Minibinder variants against a Streptosporangiales cupin protein

The target was an (S)-ureidoglycine aminohydrolase cupin domain-containing protein from Streptosporangiales, possibly one domain of the full protein. Its binding site spanned several strands, the neighbouring loops, a short helical turn and the end of the chain.

Target sequence: MTTSTNPVPASEAGIDQVRAIDARNGERFVPPLSDYHLLSSEWSEEEFRVFGGAATSYTGGFWRGEPGAVRFDSWPYDEICFILKGRVAVQDAEGQRKEFGVGESFHIPQGFRGDWITVEPSEKIFIAVSR

Starting minibinder, 69 residues: SAILDRLIAEANLSPDQKKMLRRFIYLYVKSGDEAELAKIRAVVAGLPPEDREAIMREVFQGRREFAAQ

Structure prediction before any mutation:
Amino acid sequence: MTTSTNPVPASEAGIDQVRAIDARNGERFVPPLSDYHLLSSEWSEEEFRVFGGAATSYTGGFWRGEPGAVRFDSWPYDEICFILKGRVAVQDAEGQRKEFGVGESFHIPQGFRGDWITVEPSEKIFIAVSR
Amino acid sequence: SAILDRLIAEANLSPDQKKMLRRFIYLYVKSGDEAELAKIRAVVAGLPPEDREAIMREVFQGRREFAAQ
């Protein structure tokens, strides 16, 4: 019979860390308006950070937002989006526009110069990675 | 912290820089990763020394408070 005298690690991933990506399981954060170059008279959004950030350069979670638009001179991270509800668009400085609706997914490269447009009330899963 | 939020909001940084800075601070506070700290320092490097030092004090305070939990 063999017994271990080594302590069990203080933490390791278990089933409790397998979480649905939704508002219930995320840490709520509302980015300040000063973080944006607003293109619309109003801007309303909520992030719910579900995973990442503890020992990683990525974060991910659930997001919802109301119609509005903001401009980026340089997208601050690689962002992967999966649209769960509504419709959003990205538009470059030349006016070229791509829209995405329910069931669609896309990647915005870090450094992209352009606009995020929430076309109608929307929800998404997001993953943000900083280099 | 409310102090850090105000310092970032009032800093002479573009909106994009403020968004990046807030993200780098979040990651550093949660992880202690020196690579994230280096990114914070790079964003604030061009600020007046008083503003830079005030931001860095709040960043290290946040890291210490999180690590003590």

All structures and outcomes were computed, so statements about binding describe predicted interface quality, untested by experiment. Each mutant was made from and compared with the baseline, the best design up to that point.

The first mutant changed binder proline 15 to lysine and arginine 23 to asparagine, and predicted binding was reduced. Both sat in helix 2, the binder's main contact helix. Arg23 had packed against target Tyr77 and Ala128 and hydrogen-bonded to Thr59, Ser130 and the backbones of Ser57 and Ala128. Asn23, perhaps too short for this spot, only grazed target Arg49, Thr59 and Tyr77. Lys15 kept proline's contacts with target Tyr36 and His37 and added Ser34 and Asp35. The pose shifted, and neither substitution could be blamed alone.

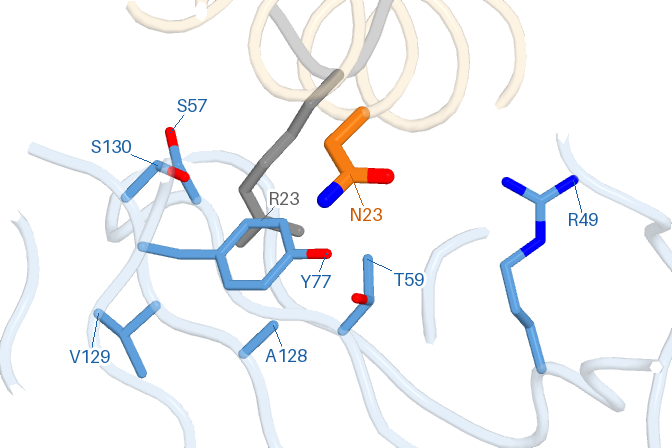
Arginine 23 to asparagine near target Thr59, Tyr77 and Ala128, with the old side chain gray, the new one orange and target residues blue. In every panel, a dashed line is a polar contact in that particular model; some don't hold up in repeat predictions, and the text doesn't count them.

Changing methionine 20 to glutamine was predicted to be beneficial. In helix 2, Met20 had rested against Pro76 in a target loop, whereas Gln20 only brushed Pro76 and Gln110. An amide may suit the polar backbone there, but these contacts did not explain the gain. This mutant became the baseline.

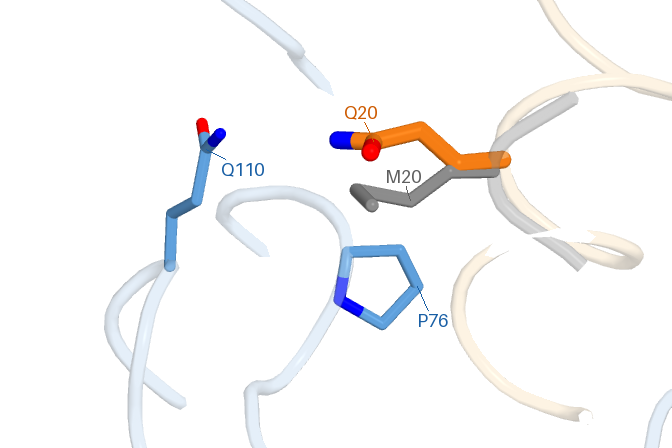
Methionine 20 to glutamine, with target Pro76 and Gln110.

Lysine 19 to tryptophan, together with arginine 22 to leucine, gave a large predicted loss. Binder Lys19 had lain among target Asp35, Tyr36, Phe72 and Pro76, hydrogen-bonding to Tyr36. Binder Arg22 had covered target Phe29 and Pro32 and formed a salt bridge with Asp35. The mutant could not be placed reliably, possibly because two positive charges near that aspartate were gone.

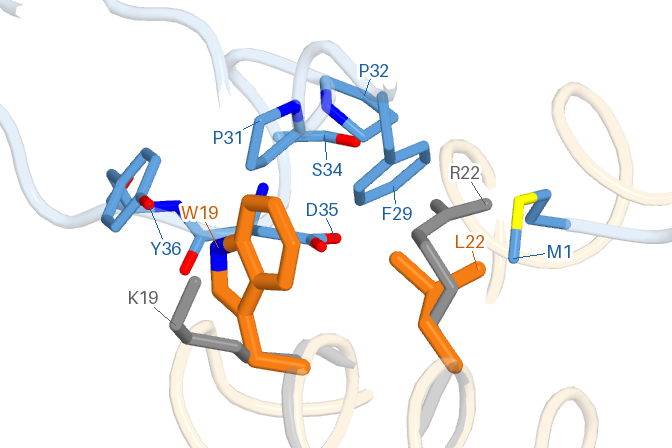
Lysine 19 to tryptophan and arginine 22 to leucine, overlaid on the baseline pose near target Phe29, Asp35 and Tyr36.

With lysine 19 to isoleucine and glutamine 20 to isoleucine, the modelled interaction got much weaker. No dependable pose emerged. Short, branched isoleucine could not supply lysine's hydrogen bond to target Tyr36, and both residues beside target Pro76 had changed. Losing Lys19 was common to this mutant and the previous one, which suggested its importance without isolating it.

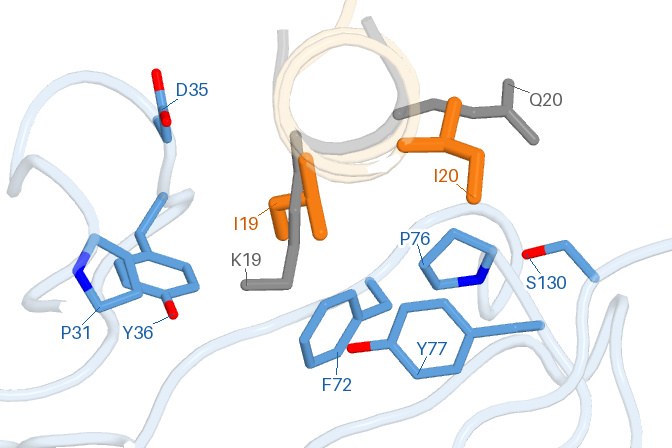
Lysine 19 and glutamine 20 each to isoleucine, with target Tyr36, Phe72 and Pro76.

Proline 15 to lysine, on its own, was predicted to impair binding severely. Binder Pro15 had leaned on target Tyr36, and the mutant's placement was uncertain. Proline often suits the start of a helix, and its rigid ring may have steadied this contact. The contacts did not explain why the earlier double mutant containing Lys15 lost less.

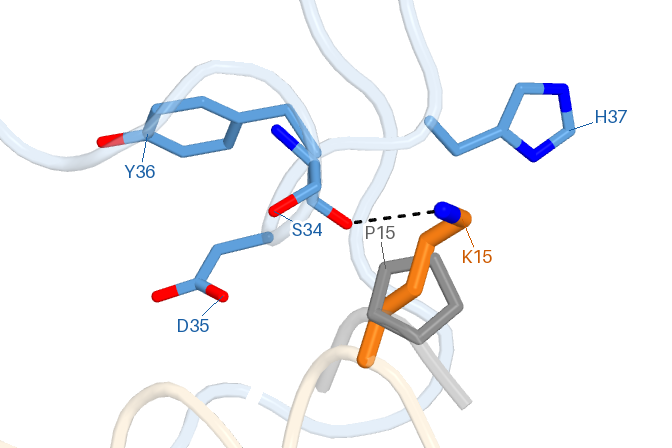
Proline 15 to lysine beside target Ser34, Asp35, Tyr36 and His37.

The pairing of lysine 18 to phenylalanine with phenylalanine 66 to leucine was predicted to be strongly deleterious. Binder Lys18 had met Ser34 and Asp35 in the target's helical turn, while Phe66, in binder helix 4, had touched target Thr3. An aromatic ring may be a poor partner for that polar, acidic turn, but without a trustworthy pose the cause stayed open.

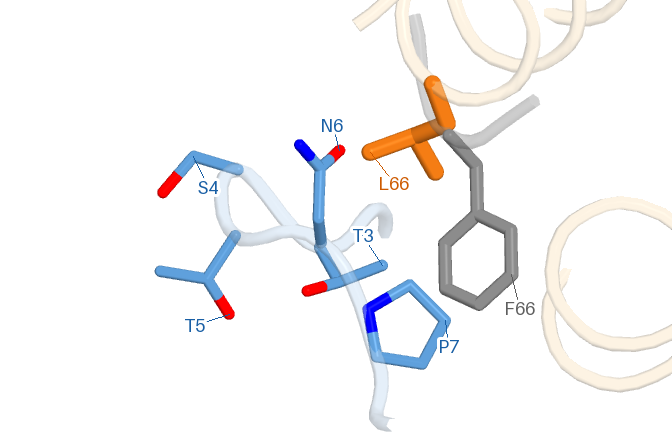
Phenylalanine 66 to leucine, overlaid on the baseline pose near target Thr3 through Pro7.

Predicted binding was greatly reduced by tyrosine 26 to aspartate. From helix 2, Tyr26 had packed against Arg49 on a target strand. Although aspartate could in principle pair with arginine, the mutant had no well-defined pose. The position probably needed packing surface more than an opposite charge.

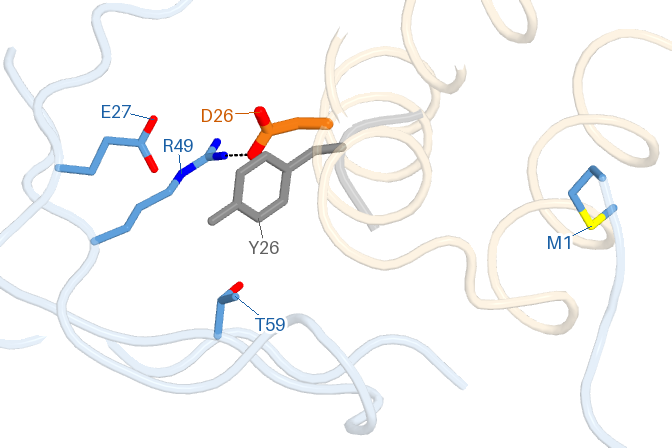
Tyrosine 26 to aspartate, with target Glu27, Arg49 and Thr59.

Aspartate 16 to lysine plus glutamine 69 to lysine produced a large predicted loss. Binder Asp16 had contacted target Phe72 and Asp73 and hydrogen-bonded to the backbones of Asp73 and Ser74, while the binder's terminal Gln69 had only skimmed target Asn6. Lys16 removed the like-charge pairing with Asp73, yet no credible complex resulted. The backbone hydrogen bonds may have outweighed that repulsion, though the substitutions were not separated.

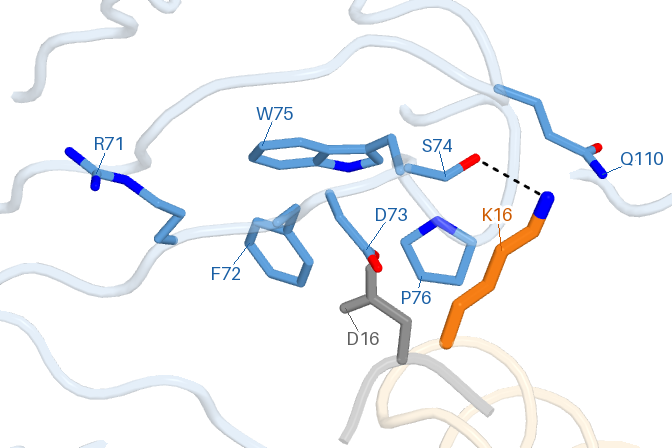
Aspartate 16 to lysine near target Phe72, Asp73 and Ser74.

The next mutant carried tyrosine 26 to proline and phenylalanine 66 to alanine, and its modelled interaction was far weaker. The rings that had met target Arg49 and Thr3 were both removed, and the binding mode was unresolved. Proline lacks a backbone amide hydrogen, so it may also have distorted helix 2.

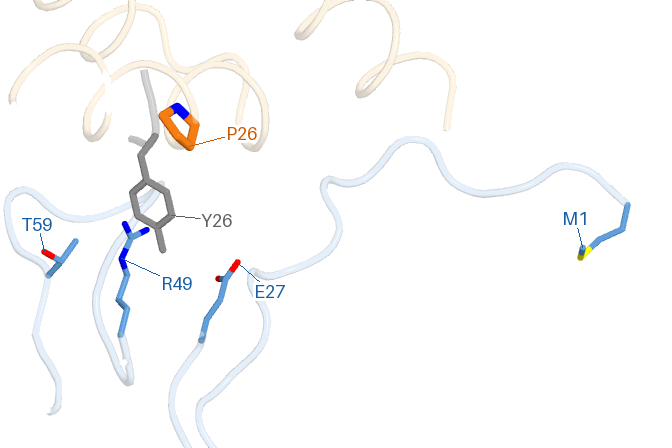
Tyrosine 26 to proline beside target Glu27, Arg49 and Thr59.

Serine 31 to threonine was predicted to be neutral. At the end of helix 2, Ser31 had lightly touched target Gly53 and Ala54, whereas Thr31, with its extra methyl group, packed against target Pro7 and Ala54. The pose shifted, giving binder Gln20 a hydrogen bond to the target Pro76 backbone but taking binder Lys18 off target Ser34 and Asp35. Gains and losses apparently cancelled, and the substitution was not kept.

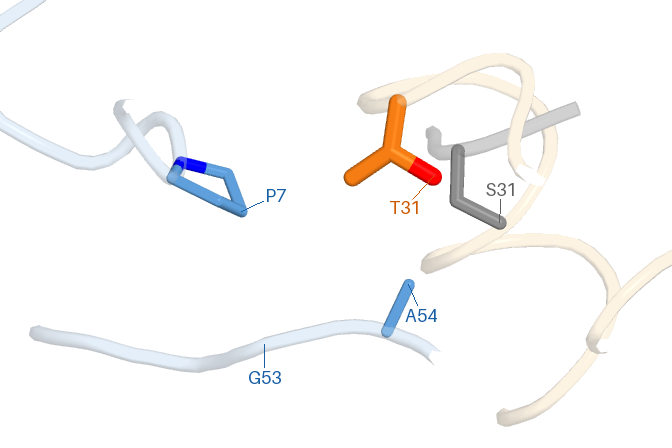
Serine 31 to threonine, with target Pro7, Gly53 and Ala54.

Combining tyrosine 26 to arginine with leucine 27 to alanine was predicted to impair binding greatly. The original residues had rested on target Arg49 and Gly53, respectively, and the mutant could not be positioned with confidence. A positive charge facing Arg49 and the smaller side chain at position 27 were both plausible causes.

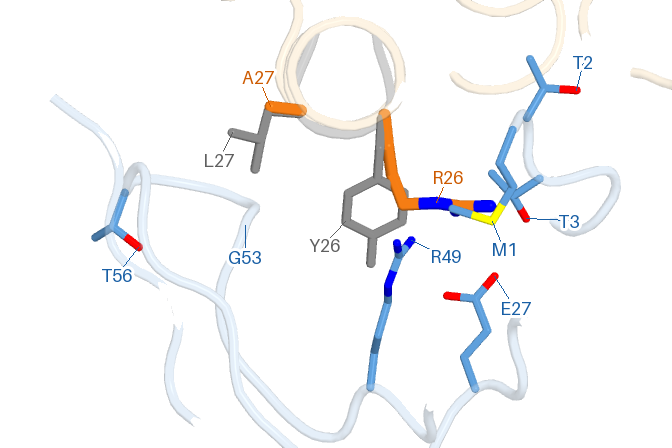
Tyrosine 26 to arginine and leucine 27 to alanine, overlaid on the baseline pose near target Arg49 and Gly53.

For leucine 27 to glutamine, predicted binding was sharply reduced. Leu27 had packed against target Gly53, while Gln27 made only glancing contacts with Gly53, Ala54, Thr56 through Thr59, and Ser130. Gains elsewhere, including a salt bridge from binder Lys30 to target Glu27, did not compensate. This patch seemed to prefer a nonpolar side chain.

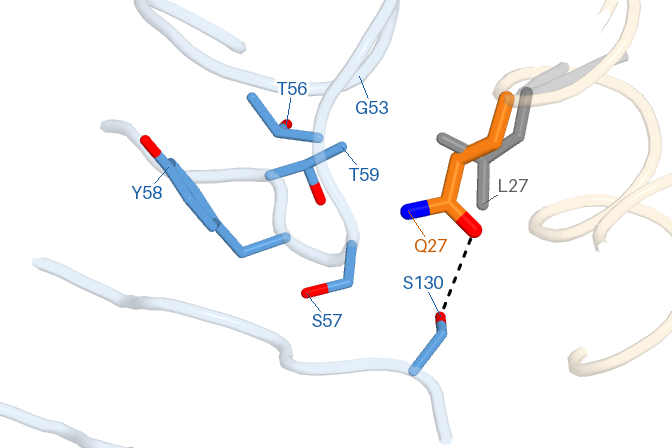
Leucine 27 to glutamine among target Gly53, Ser57, Tyr58 and Ser130.

Phenylalanine 66 to isoleucine left predicted binding essentially unchanged. Phe66 had touched target Thr3, and Ile66 found no consistent partner. That contact therefore looked dispensable, hinting that the earlier paired losses came mainly from binder positions 18 and 26. The baseline retained Phe66.

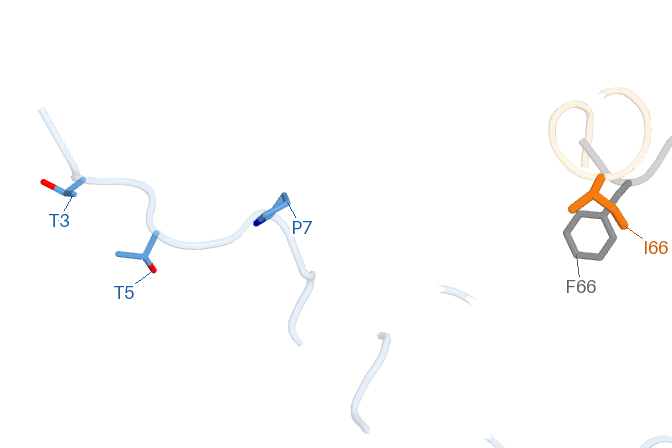
Phenylalanine 66 to isoleucine, with target Thr3, Thr5 and Pro7.

Arginine 23 to phenylalanine gave a large predicted gain. Arginine's hydrogen bonds to target Ser57, Thr59, Ala128 and Ser130 gave way to ring packing against Thr59, Tyr77, Ala128, Val129 and Ser130. Phenylalanine probably filled this partly nonpolar spot without the cost of burying a charge, whereas asparagine had been too small and polar. Binder Gln20 also gained a hydrogen bond to the target Pro76 backbone, and binder Phe24 reached target Ser130, although binder Leu27 left target Gly53. Phe23 joined Gln20 in the baseline.

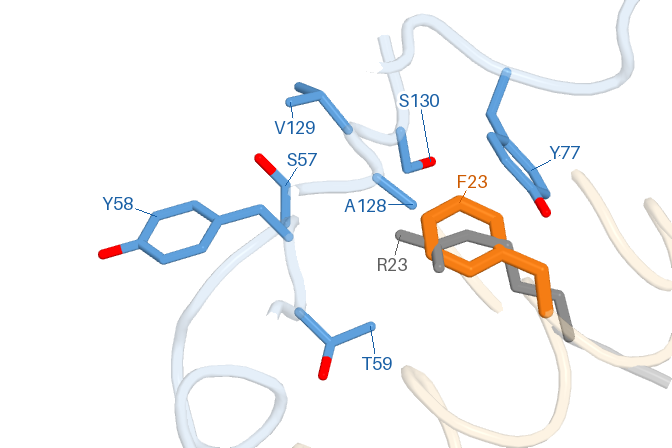
Arginine 23 to phenylalanine among target Thr59, Tyr77, Ala128, Val129 and Ser130.

With serine 14 to arginine and phenylalanine 24 to tyrosine, the modelled interaction got stronger. Ser14, in the loop before helix 2, had made no lasting contact, but Arg14 lay against target Asp73 and formed a salt bridge with it. Tyr24 touched target Ser130 as Phe24 had, and binder Asp16 lost its contact with target Phe72. The salt bridge was a plausible contributor, but neither substitution was tested alone. Both were carried forward.

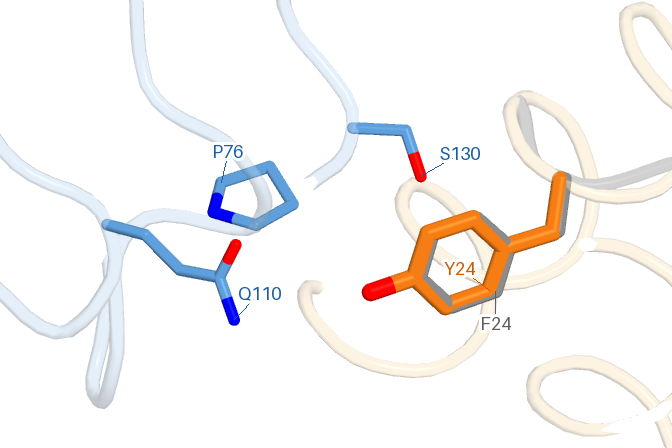
Phenylalanine 24 to tyrosine near target Pro76, Gln110 and Ser130.

Tyrosine 26 to methionine was predicted to be neutral. Tyr26 had packed against target Arg49 and Thr59 in this baseline, and Met26 kept only Thr59. Set beside the aspartate, proline and arginine mutants, this suggested that a sizeable, uncharged side chain compatible with a helix was enough, even without a ring. Tyr26 stayed in the baseline.

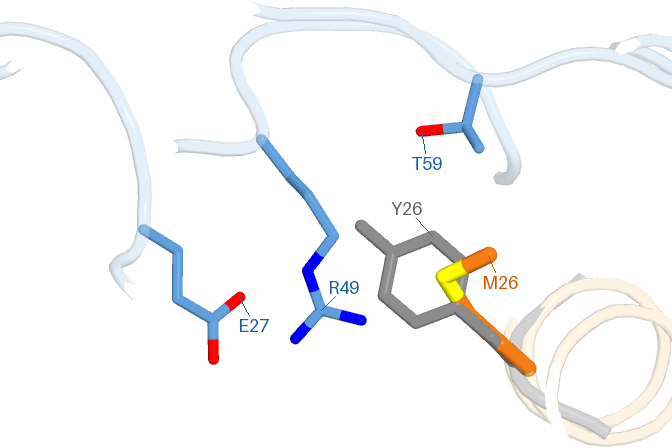
Tyrosine 26 to methionine, with target Glu27, Arg49 and Thr59.

Alanine 9 to threonine, alongside arginine 22 to tyrosine, was predicted to be deleterious. In helix 1, Thr9 settled against target Ser34, which Ala9 had scarcely reached. Tyr22 contacted target Pro32 and Asp35 but gave up arginine's packing with Phe29 and its salt bridge to Asp35. Losing that charge pair was a likely cause, consistent with the Leu22 mutant, although position 22 was never changed alone.

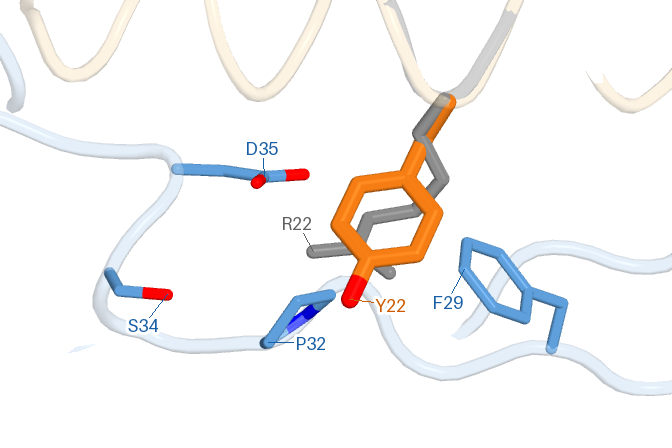
Arginine 22 to tyrosine beside target Phe29, Pro32, Ser34 and Asp35.

The best design overall carried serine 14 to arginine, methionine 20 to glutamine, arginine 23 to phenylalanine and phenylalanine 24 to tyrosine. Its predicted binding was greatly improved over the start, and its interface was modelled with confidence.

Final sequence: SAILDRLIAEANLRPDQKKQLRFYIYLYVKSGDEAELAKIRAVVAGLPPEDREAIMREVFQGRREFAAQ

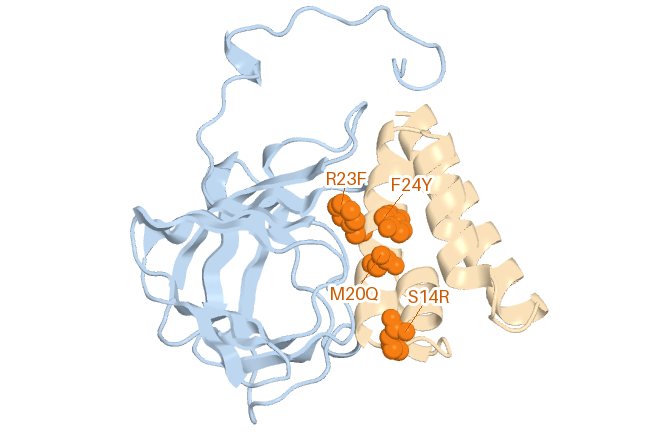
The whole final complex, with the target pale blue, the binder pale orange and side chains that differ from the start as orange spheres.

The predictions favored an interface carried by binder helix 2, centred on an aromatic Phe23 against target Thr59, Tyr77 and Ala128 through Ser130. Beside it they favored a large uncharged residue at 26, either tyrosine or methionine, and a nonpolar leucine at 27. Toward the start of the helix they favored Pro15 against target Tyr36 and a polar Gln20 at the target Pro76 backbone. Paired substitutions gave less direct support for long basic side chains at 18, 19 and 22 around target Asp35, for keeping Asp16, and for Arg14 near target Asp73 together with Tyr24 at target Ser130.

Binder positions 31 and 66 tolerated threonine and isoleucine, respectively. The predictions argued against lysine at 15, aspartate at 26 and glutamine at 27 and, less directly, against asparagine at 23, proline or arginine at 26, and hydrophobic replacements for the basic residues facing the target's acidic turn.